Student: The target is a bacterial PqqD family protein: MKFKSSFELRDVCGEHVLLATGIENINFSSLINLNETAADIYKNFVEKEFELSDVVDFVEKNYEGADHAKIVEDITALFEKFRESGVVES
The starting antibody Fv is: VH: EVQLVQSGPEVKKPGASIKVSCRASGYTSTSIAITWVRQAPGQGLEWMGWINPNSGNTNSAQKFQGRVTMTTDTSTSTAYMEVRSLRSDDTAVYYCARYVLDEEKNELKLYWGQGTLVTVSS VL: DIVMTQSPLSLPVTLGQPASISCRSSRGFPYGDDFNVVNWFQQRPGQSPRRLIHNAKYRDSGVPDRFSGSGSRTDFTLKISRVEAEDVGVYYCMQNEFGIFTFGQGTKVEIK

Here is the predicted structure of the unmutated complex.
């Protein structure tokens, strides 16, 4: 899977916002607020082709304090929301 | 300055529908999702849903699915929220809210409409 | 679904004294301690809500510095260092996740 190139992550005064962008979107923006972890995931995987397992591995390597099953549950829920919001290519 | 102006108060009977409008004025170049929130008298704030004016995509709270329709008219910079099959517990002030990104100041501001009181009584 | 639980629900305060309001989220990401999309709102009597704090700890432009926010993971606090008469109203915490606003129940601040 791959993040769509029609979005840009902006850091605005402590808010991580994912904006619809591109020349055709100059007058329009869709804004999605991301938490710190979701923003880190987006930053690491934007412009890459990846599987959900790659995201799980990234989180396990870079974050402490939860087991594999909890990480899988949280990342699955996050990517369901990304798909519903049109942020991920199908 | 950005201003969100909502339609005026209304009194409805149970079973009717209500369509609340929210028109953006002043600074309207940013087209970000419009969110609807309601507040029953003496109660807290309750999220109803949002609409993306670019795609027409919506998301609404489970309790409102099937009864709420959100639309936009980009030519008038107006969002609409309709509640069908009104009940007395739909009596509330209905707010629209919208983020506006000020790129020059690097600020994300959240603007609210003035609220629309909808009273549902027999 | 996320639930935001505020405490106390009613807060009588003395002018010039500090006030503190707690908010707990039923869910946070287990690995980003920081944060996140937790906001604090003030609603004065008869007015629309106004955002005071975004991302747990950052004051919005034009908000007096007597308001401060703190917290992480699931536990968040709004503090008013010295309460003024204009601070009367209801305060809400809110978590914004993909445009879904989840509000706490509100804390009514009154001058006693």
């Amino acid at each position: 899977m791959k993040f769509k190139s029609s979005f840009e992550l902006r850091d605005v005064c402590g808010e991580h916002v994912l904006l619809a962008t591109g020349i055709e979107n100059i007058n329009f923006s869709s804004l999605i607020n991301l938490n710190e972890t979701a923003a880190d995931i987006y930053k690491n995987f934007v412009e890459k082709e990846f599987e959900l397992s790659d995201v799980v591995d990234f989180v396990e390597k870079n974050y402490e304090g939860a087991d594999h099953a909890k990480i899988v549950e949280d990342i699955t829920a996050l990517f369901e929301k990304f798909r519903e919001s049109g942020v991920v290519e199908s | 300055e950005v201003q969100l102006v909502q339609s005026g108060p209304e009194v409805k009977k149970p079973g009717a529908s209500i369509k609340v409008s929210c028109r953006a004025s002043g600074y309207t170049s940013t087209s970000i999702a419009i969110t609807w929130v309601r507040q029953a008298p003496g109660q807290g704030l309750e999220w109803m849903g949002w609409i993306n004016p670019n795609s027409g995509n919506t998301n609404s709270a489970q309790k409102f699915q099937g009864r709420v329709t959100m639309t936009t008219d980009t030519s008038t910079s107006t969002a609409y929220m309709e509640v069908r099959s009104l009940r007395s517990d739909d009596t509330a002030v209905y707010y629209c809210a919208r983020y506006v990104l000020d790129e020059e100041k690097n600020e994300l501001k959240l603007y609210w409409g003035q609220g629309t009181l909808v009273t549902v009584s027999s | 679904d996320i639930v935001m639980t505020q405490s106390p629900l009613s807060l009588p305060v003395t002018l010039g004294q500090p006030a503190s309001i707690s908010c707990r989220s039923s869910r946070g990401f287990p690995y980003g301690d920081d944060f996140n999309v937790v906001n604090w709102f003030q609603q004065r009597p008869g007015q629309s809500p106004r955002r005071l704090i975004h991302n747990a700890k950052y004051r919005d432009s034009g908000v007096p510095d007597r308001f401060s926010g703190s917290g992480s993971r699931t536990d968040f606090t709004l503090k008013i260092s010295r309460v003024e008469a204009e601070d009367v109203g209801v305060y809400y915490c809110m978590q914004n996740e993909f445009g879904i606003f989840t509000f706490g129940q509100g804390t009514k601040v009154e001058i006693k």

Tutor: All structures and binding effects here are computed estimates, untested by experiment.

Student: Numbering sequentially along the heavy (HC) and light (LC) chains, what does LC Y31F do in the first round?

Tutor: Predicted binding is unchanged, so the baseline stays. The ring keeps the target's Val59 and Ile71, trading Tyr63 and Ala66 for Thr37. Its hydroxyl seems dispensable in this pose.

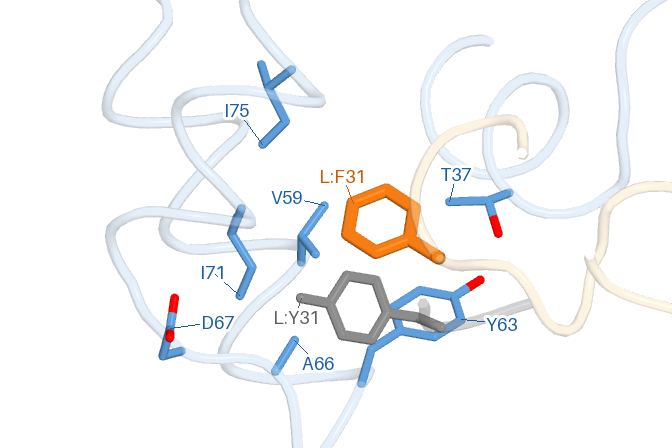
LC Y31F, old side chain gray and new orange, with target residues including Thr37, Val59 and Ile71 in blue. These views use one predicted model apiece and draw its polar contacts as dashes; the discussion ignores those that don't recur across predictions.

Student: And HC I32V with LC F29Y?

Tutor: Computed binding holds level, and neither is kept. HC Val32 still covers target Leu31. LC Tyr29 retains Asp74 but loses the target's Asn35, Thr37 and Leu78. A new hydrogen bond from LC Tyr31 to target Asp74 may compensate.

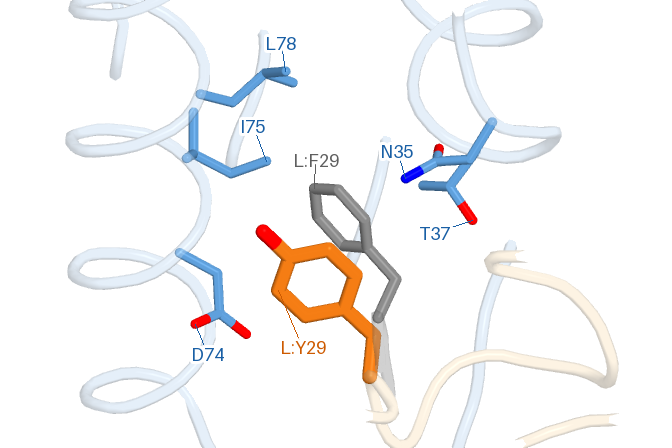
LC F29Y with target Asn35, Thr37, Asp74 and Leu78.

Student: What about HC N54G and LC P30R?

Tutor: The pair performs like the baseline in silico and is set aside. Glycine gives up contact with target Phe28, while HC Asn52 gains a hydrogen bond to target Ser29. The arginine, like the proline, only grazes the target.

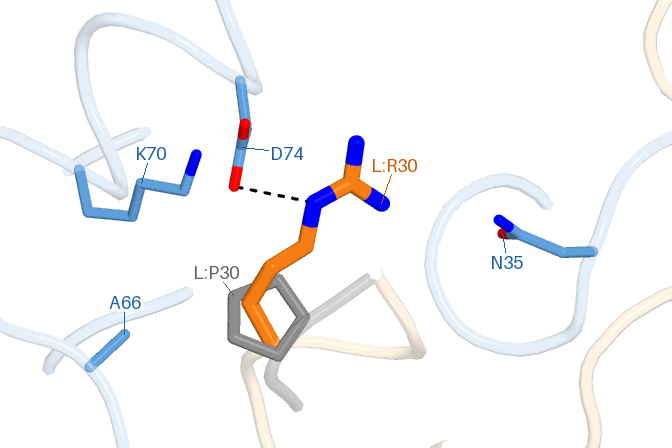
LC P30R with target Ala66, Lys70 and Asp74.

Student: How do HC S31R and HC L108V fare?

Tutor: They are predicted to weaken binding and are dropped. HC Ser31 lies against target Phe28, its backbone bonded to Ser29's, and HC Leu108 touches target Leu31. Arginine might crowd its site or valine fall short, but the variant has no reliable pose to tell us.

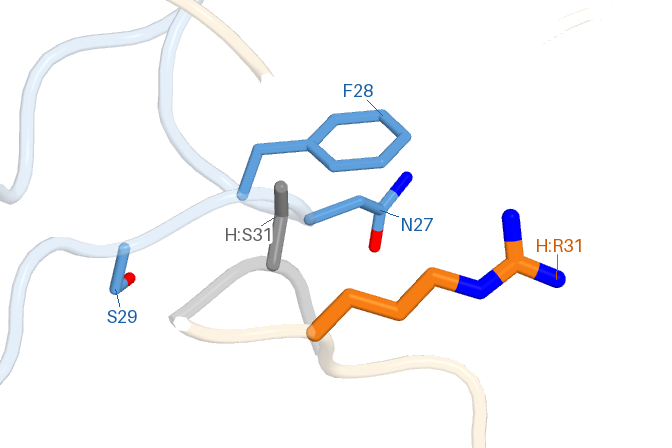
HC S31R with target Asn27, Phe28 and Ser29.

Student: And HC I32G with LC G32D?

Tutor: Predicted binding is about the same, so the baseline stands. The HC mutation loses packing on target Leu31, the LC mutation a backbone hydrogen bond to target Thr37. New contacts from HC Tyr27 and Thr30 to target Asn27 and Ser29 may offset this.

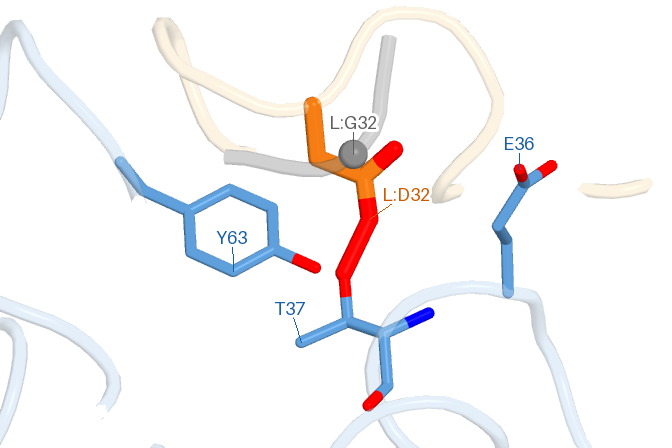
LC G32D with target Glu36, Thr37 and Tyr63.

Student: What happens with LC F29R and LC N36Y?

Tutor: Computed binding goes up sharply, making this the baseline. Of the phenylalanine's target partners, arginine keeps only Asp74, whose negative charge should suit it. LC Tyr36 merely brushes the target. The loop appears to resettle: LC Tyr31 hydrogen-bonds to target Asp74, and LC Phe35 leaves Glu36 for the target's Thr37, Ala38, Asp74, Ile75 and Leu78. This round cannot divide the credit.

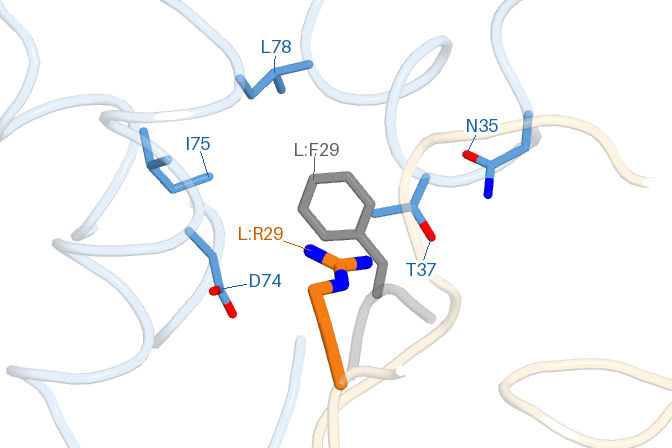
LC F29R with target Thr37, Asp74 and Leu78.

Student: Then LC Y36F with LC I100G?

Tutor: They are predicted to destabilize the complex greatly and are discarded. Faint contacts vanish, LC Tyr36's with target Leu78 and Lys81 and LC Ile100's with Lys81, and LC Phe35 loses target Ala38. Such small losses hardly explain the drop.

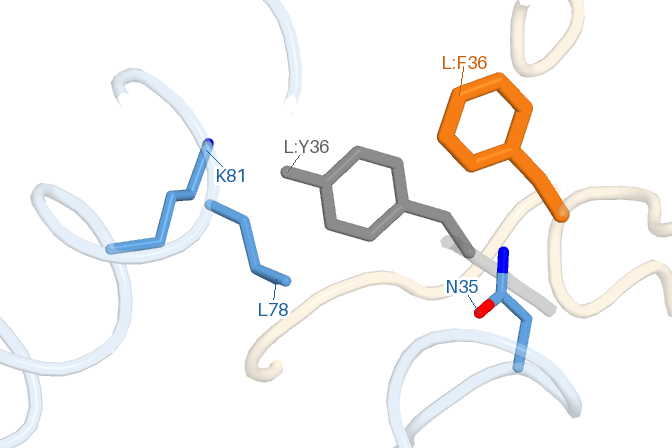
LC Y36F with target Asn35, Leu78 and Lys81.

Student: What does LC Y31F do on this baseline?

Tutor: Predicted binding is reduced, so tyrosine stays. Phenylalanine still touches target Asp74 but cannot hydrogen-bond to it. The starting design lacks that bond, which may be why the same mutation is neutral there.

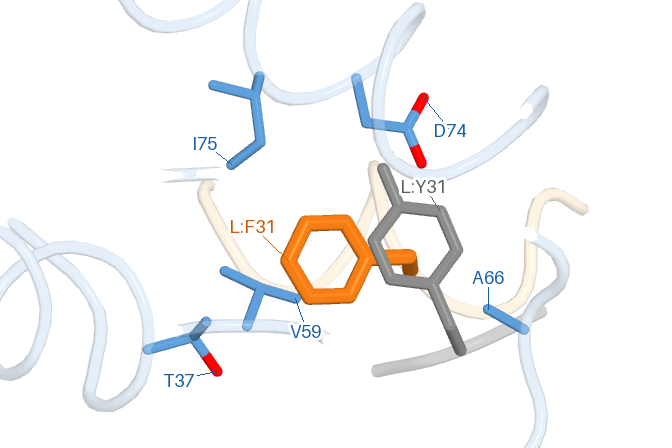
LC Y31F, the old binder laid onto the new pose, with target Thr37, Val59 and Asp74.

Student: How about LC Y31E and LC F35A?

Tutor: The variant badly underperforms in silico and is rejected. No trustworthy pose emerges. It removes aromatic rings that cover the target's Val59, Ile71, Ile75 and Leu78, and glutamate could repel target Asp74. Either mutation might be responsible.

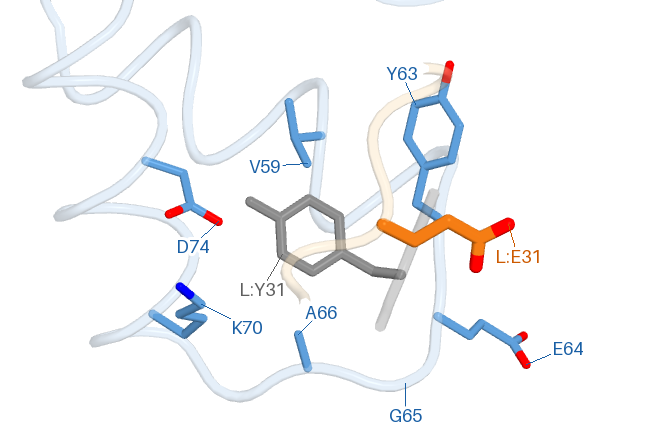
LC Y31E, laid onto the earlier design's pose, with target Val59, Tyr63 and Asp74.

Student: And LC F35P with LC E97L?

Tutor: Computed binding goes down steeply, and neither is retained. Proline lacks Phe35's ring and backbone NH, losing its packing and its bond to target Asn35. Leucine cannot replace LC Glu97's salt bridge with target Lys81. The pose shifts, and even HC contacts with target Leu31 disappear.

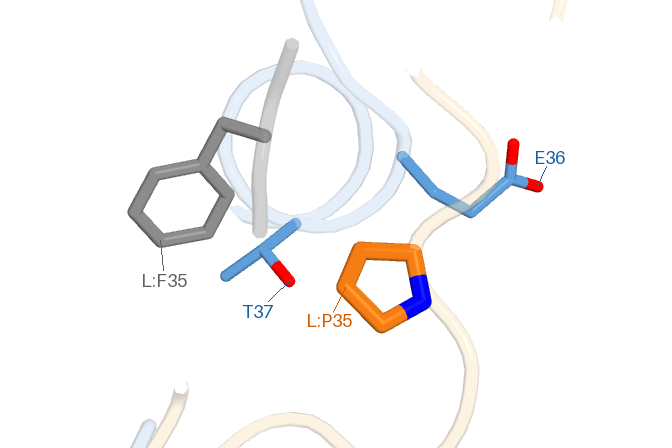
LC F35P, the old binder laid onto the new pose, with target Glu36 and Thr37.

Student: What comes of HC I32L and LC N96D?

Tutor: Together they are predicted to strengthen binding, and both join the baseline. HC Leu32 reaches target Ser30 as well as Leu31. LC Asp96 hydrogen-bonds to target Asn33, which the asparagine only skims. Leucine's different branching or aspartate's stronger acceptor could each help.

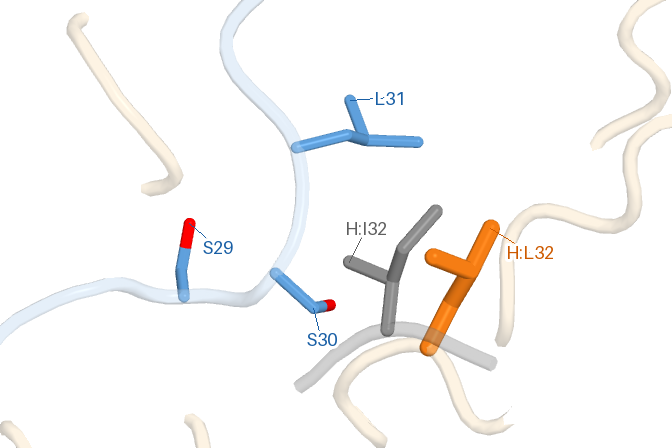
HC I32L with target Ser29, Ser30 and Leu31.

Student: What about HC N106K and LC F35V?

Tutor: Predicted binding is reduced, leaving the baseline in place. Lysine barely reaches target Val12, where the asparagine sits snugly. Valine keeps target Leu78 but loses Thr37, Ile41, Asp74 and Ile75, so it is probably too small, though both mutations may contribute.

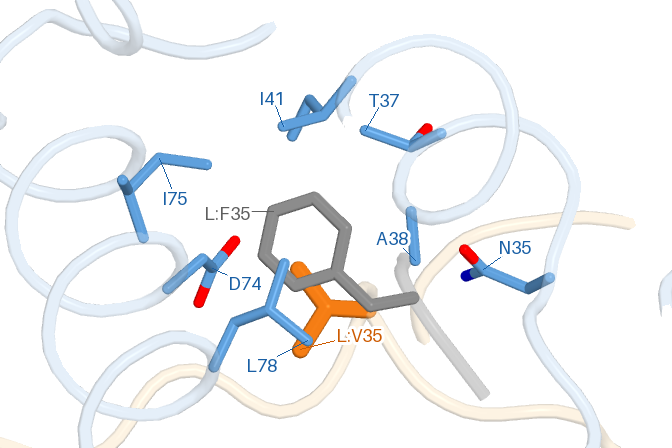
LC F35V with target Thr37, Ile41, Ile75 and Leu78.

Student: And reverting with LC R29F?

Tutor: This is predicted to destabilize the complex, so arginine stays. It forms a salt bridge with target Asp74, despite the like charge of nearby Lys70, whereas phenylalanine finds no lasting contact. This single mutation supports arginine's own contribution on this baseline.

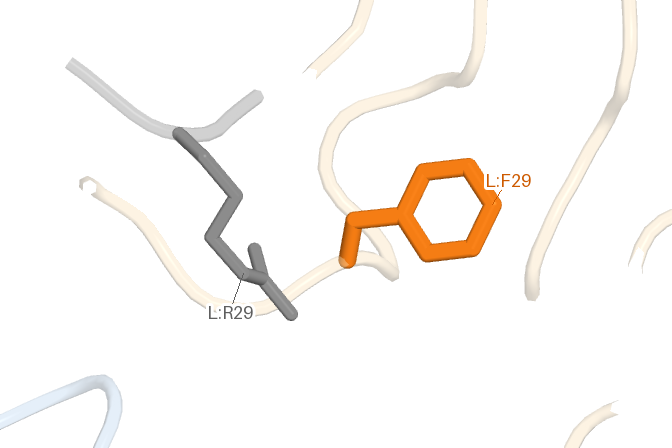
LC R29F, the old binder laid onto the new pose, with no target residue near enough to draw.

Student: What does HC N57G do?

Tutor: It outperforms the baseline in silico and replaces it. The hydrogen bond to target Ile26's backbone goes, as does LC Tyr31's packing on target Ala66, Ile71 and Asp74. However, HC Trp50 gains target Asn27, HC Asn52 bonds to target Glu24, and LC Phe98's backbone bonds to target Ser29. Removing the side chain may let this target loop settle closer.

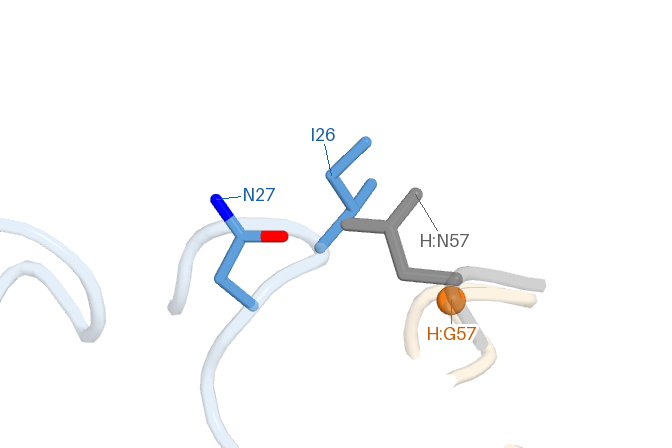
HC N57G with target Ile26 and Asn27.

Student: And HC N52Y with LC Y31W?

Tutor: Computed binding goes down, and both are dropped. HC Tyr52 keeps target Ser30 but loses hydrogen bonds to Glu24 and Phe28's backbone. Unlike the now loosely placed tyrosine, LC Trp31 packs widely, including on target Val59, Tyr63 and Ile71, and bonds to Asp74. Those gains may not repay the losses along the target loop.

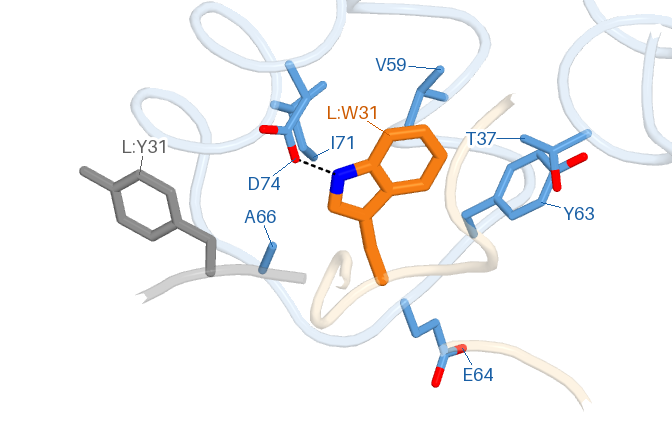
LC Y31W, the old binder laid onto the new pose, with target Val59, Tyr63, Ile71 and Asp74.

Student: Which design is best overall?

Tutor: The one carrying HC I32L and N57G with LC F29R, N36Y and N96D. Its modeled interface is confident, and predicted binding is greatly improved over the start: VH: EVQLVQSGPEVKKPGASIKVSCRASGYTSTSLAITWVRQAPGQGLEWMGWINPNSGGTNSAQKFQGRVTMTTDTSTSTAYMEVRSLRSDDTAVYYCARYVLDEEKNELKLYWGQGTLVTVSS VL: DIVMTQSPLSLPVTLGQPASISCRSSRGRPYGDDFYVVNWFQQRPGQSPRRLIHNAKYRDSGVPDRFSGSGSRTDFTLKISRVEAEDVGVYYCMQDEFGIFTFGQGTKVEIK

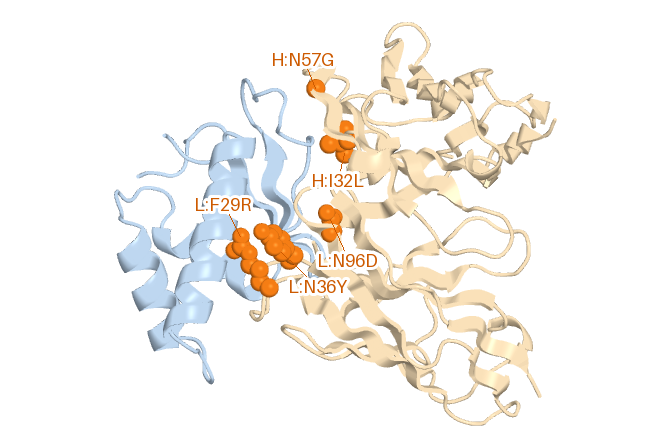
The final complex, target pale blue and binder pale orange, with mutated side chains as orange spheres.

Student: What does this target want from a binder?

Tutor: The predictions favor large hydrophobic side chains on its nonpolar patches: LC Phe35 on target Ile41, Ile75 and Leu78, LC Phe98 on target Ile32, Leu34 and Phe82, and HC Leu32, Tyr99 and Leu108 around target Leu31.

They also favor complementary charges. LC Arg29 meets target Asp74 or, in the final design, Glu73. LC Glu97 pairs with target Lys81, LC Arg51 with target Glu15, and HC Glu103 with target Arg10. Along the target's Glu24 to Ser30 loop, they prefer glycine at HC 57 and a compact hydrogen-bonding asparagine at HC 52.

They caution against shrinking LC Phe35, though that evidence comes from paired mutations, and against removing polar partners of target Asp74. Extra contacts alone do not guarantee better predicted binding.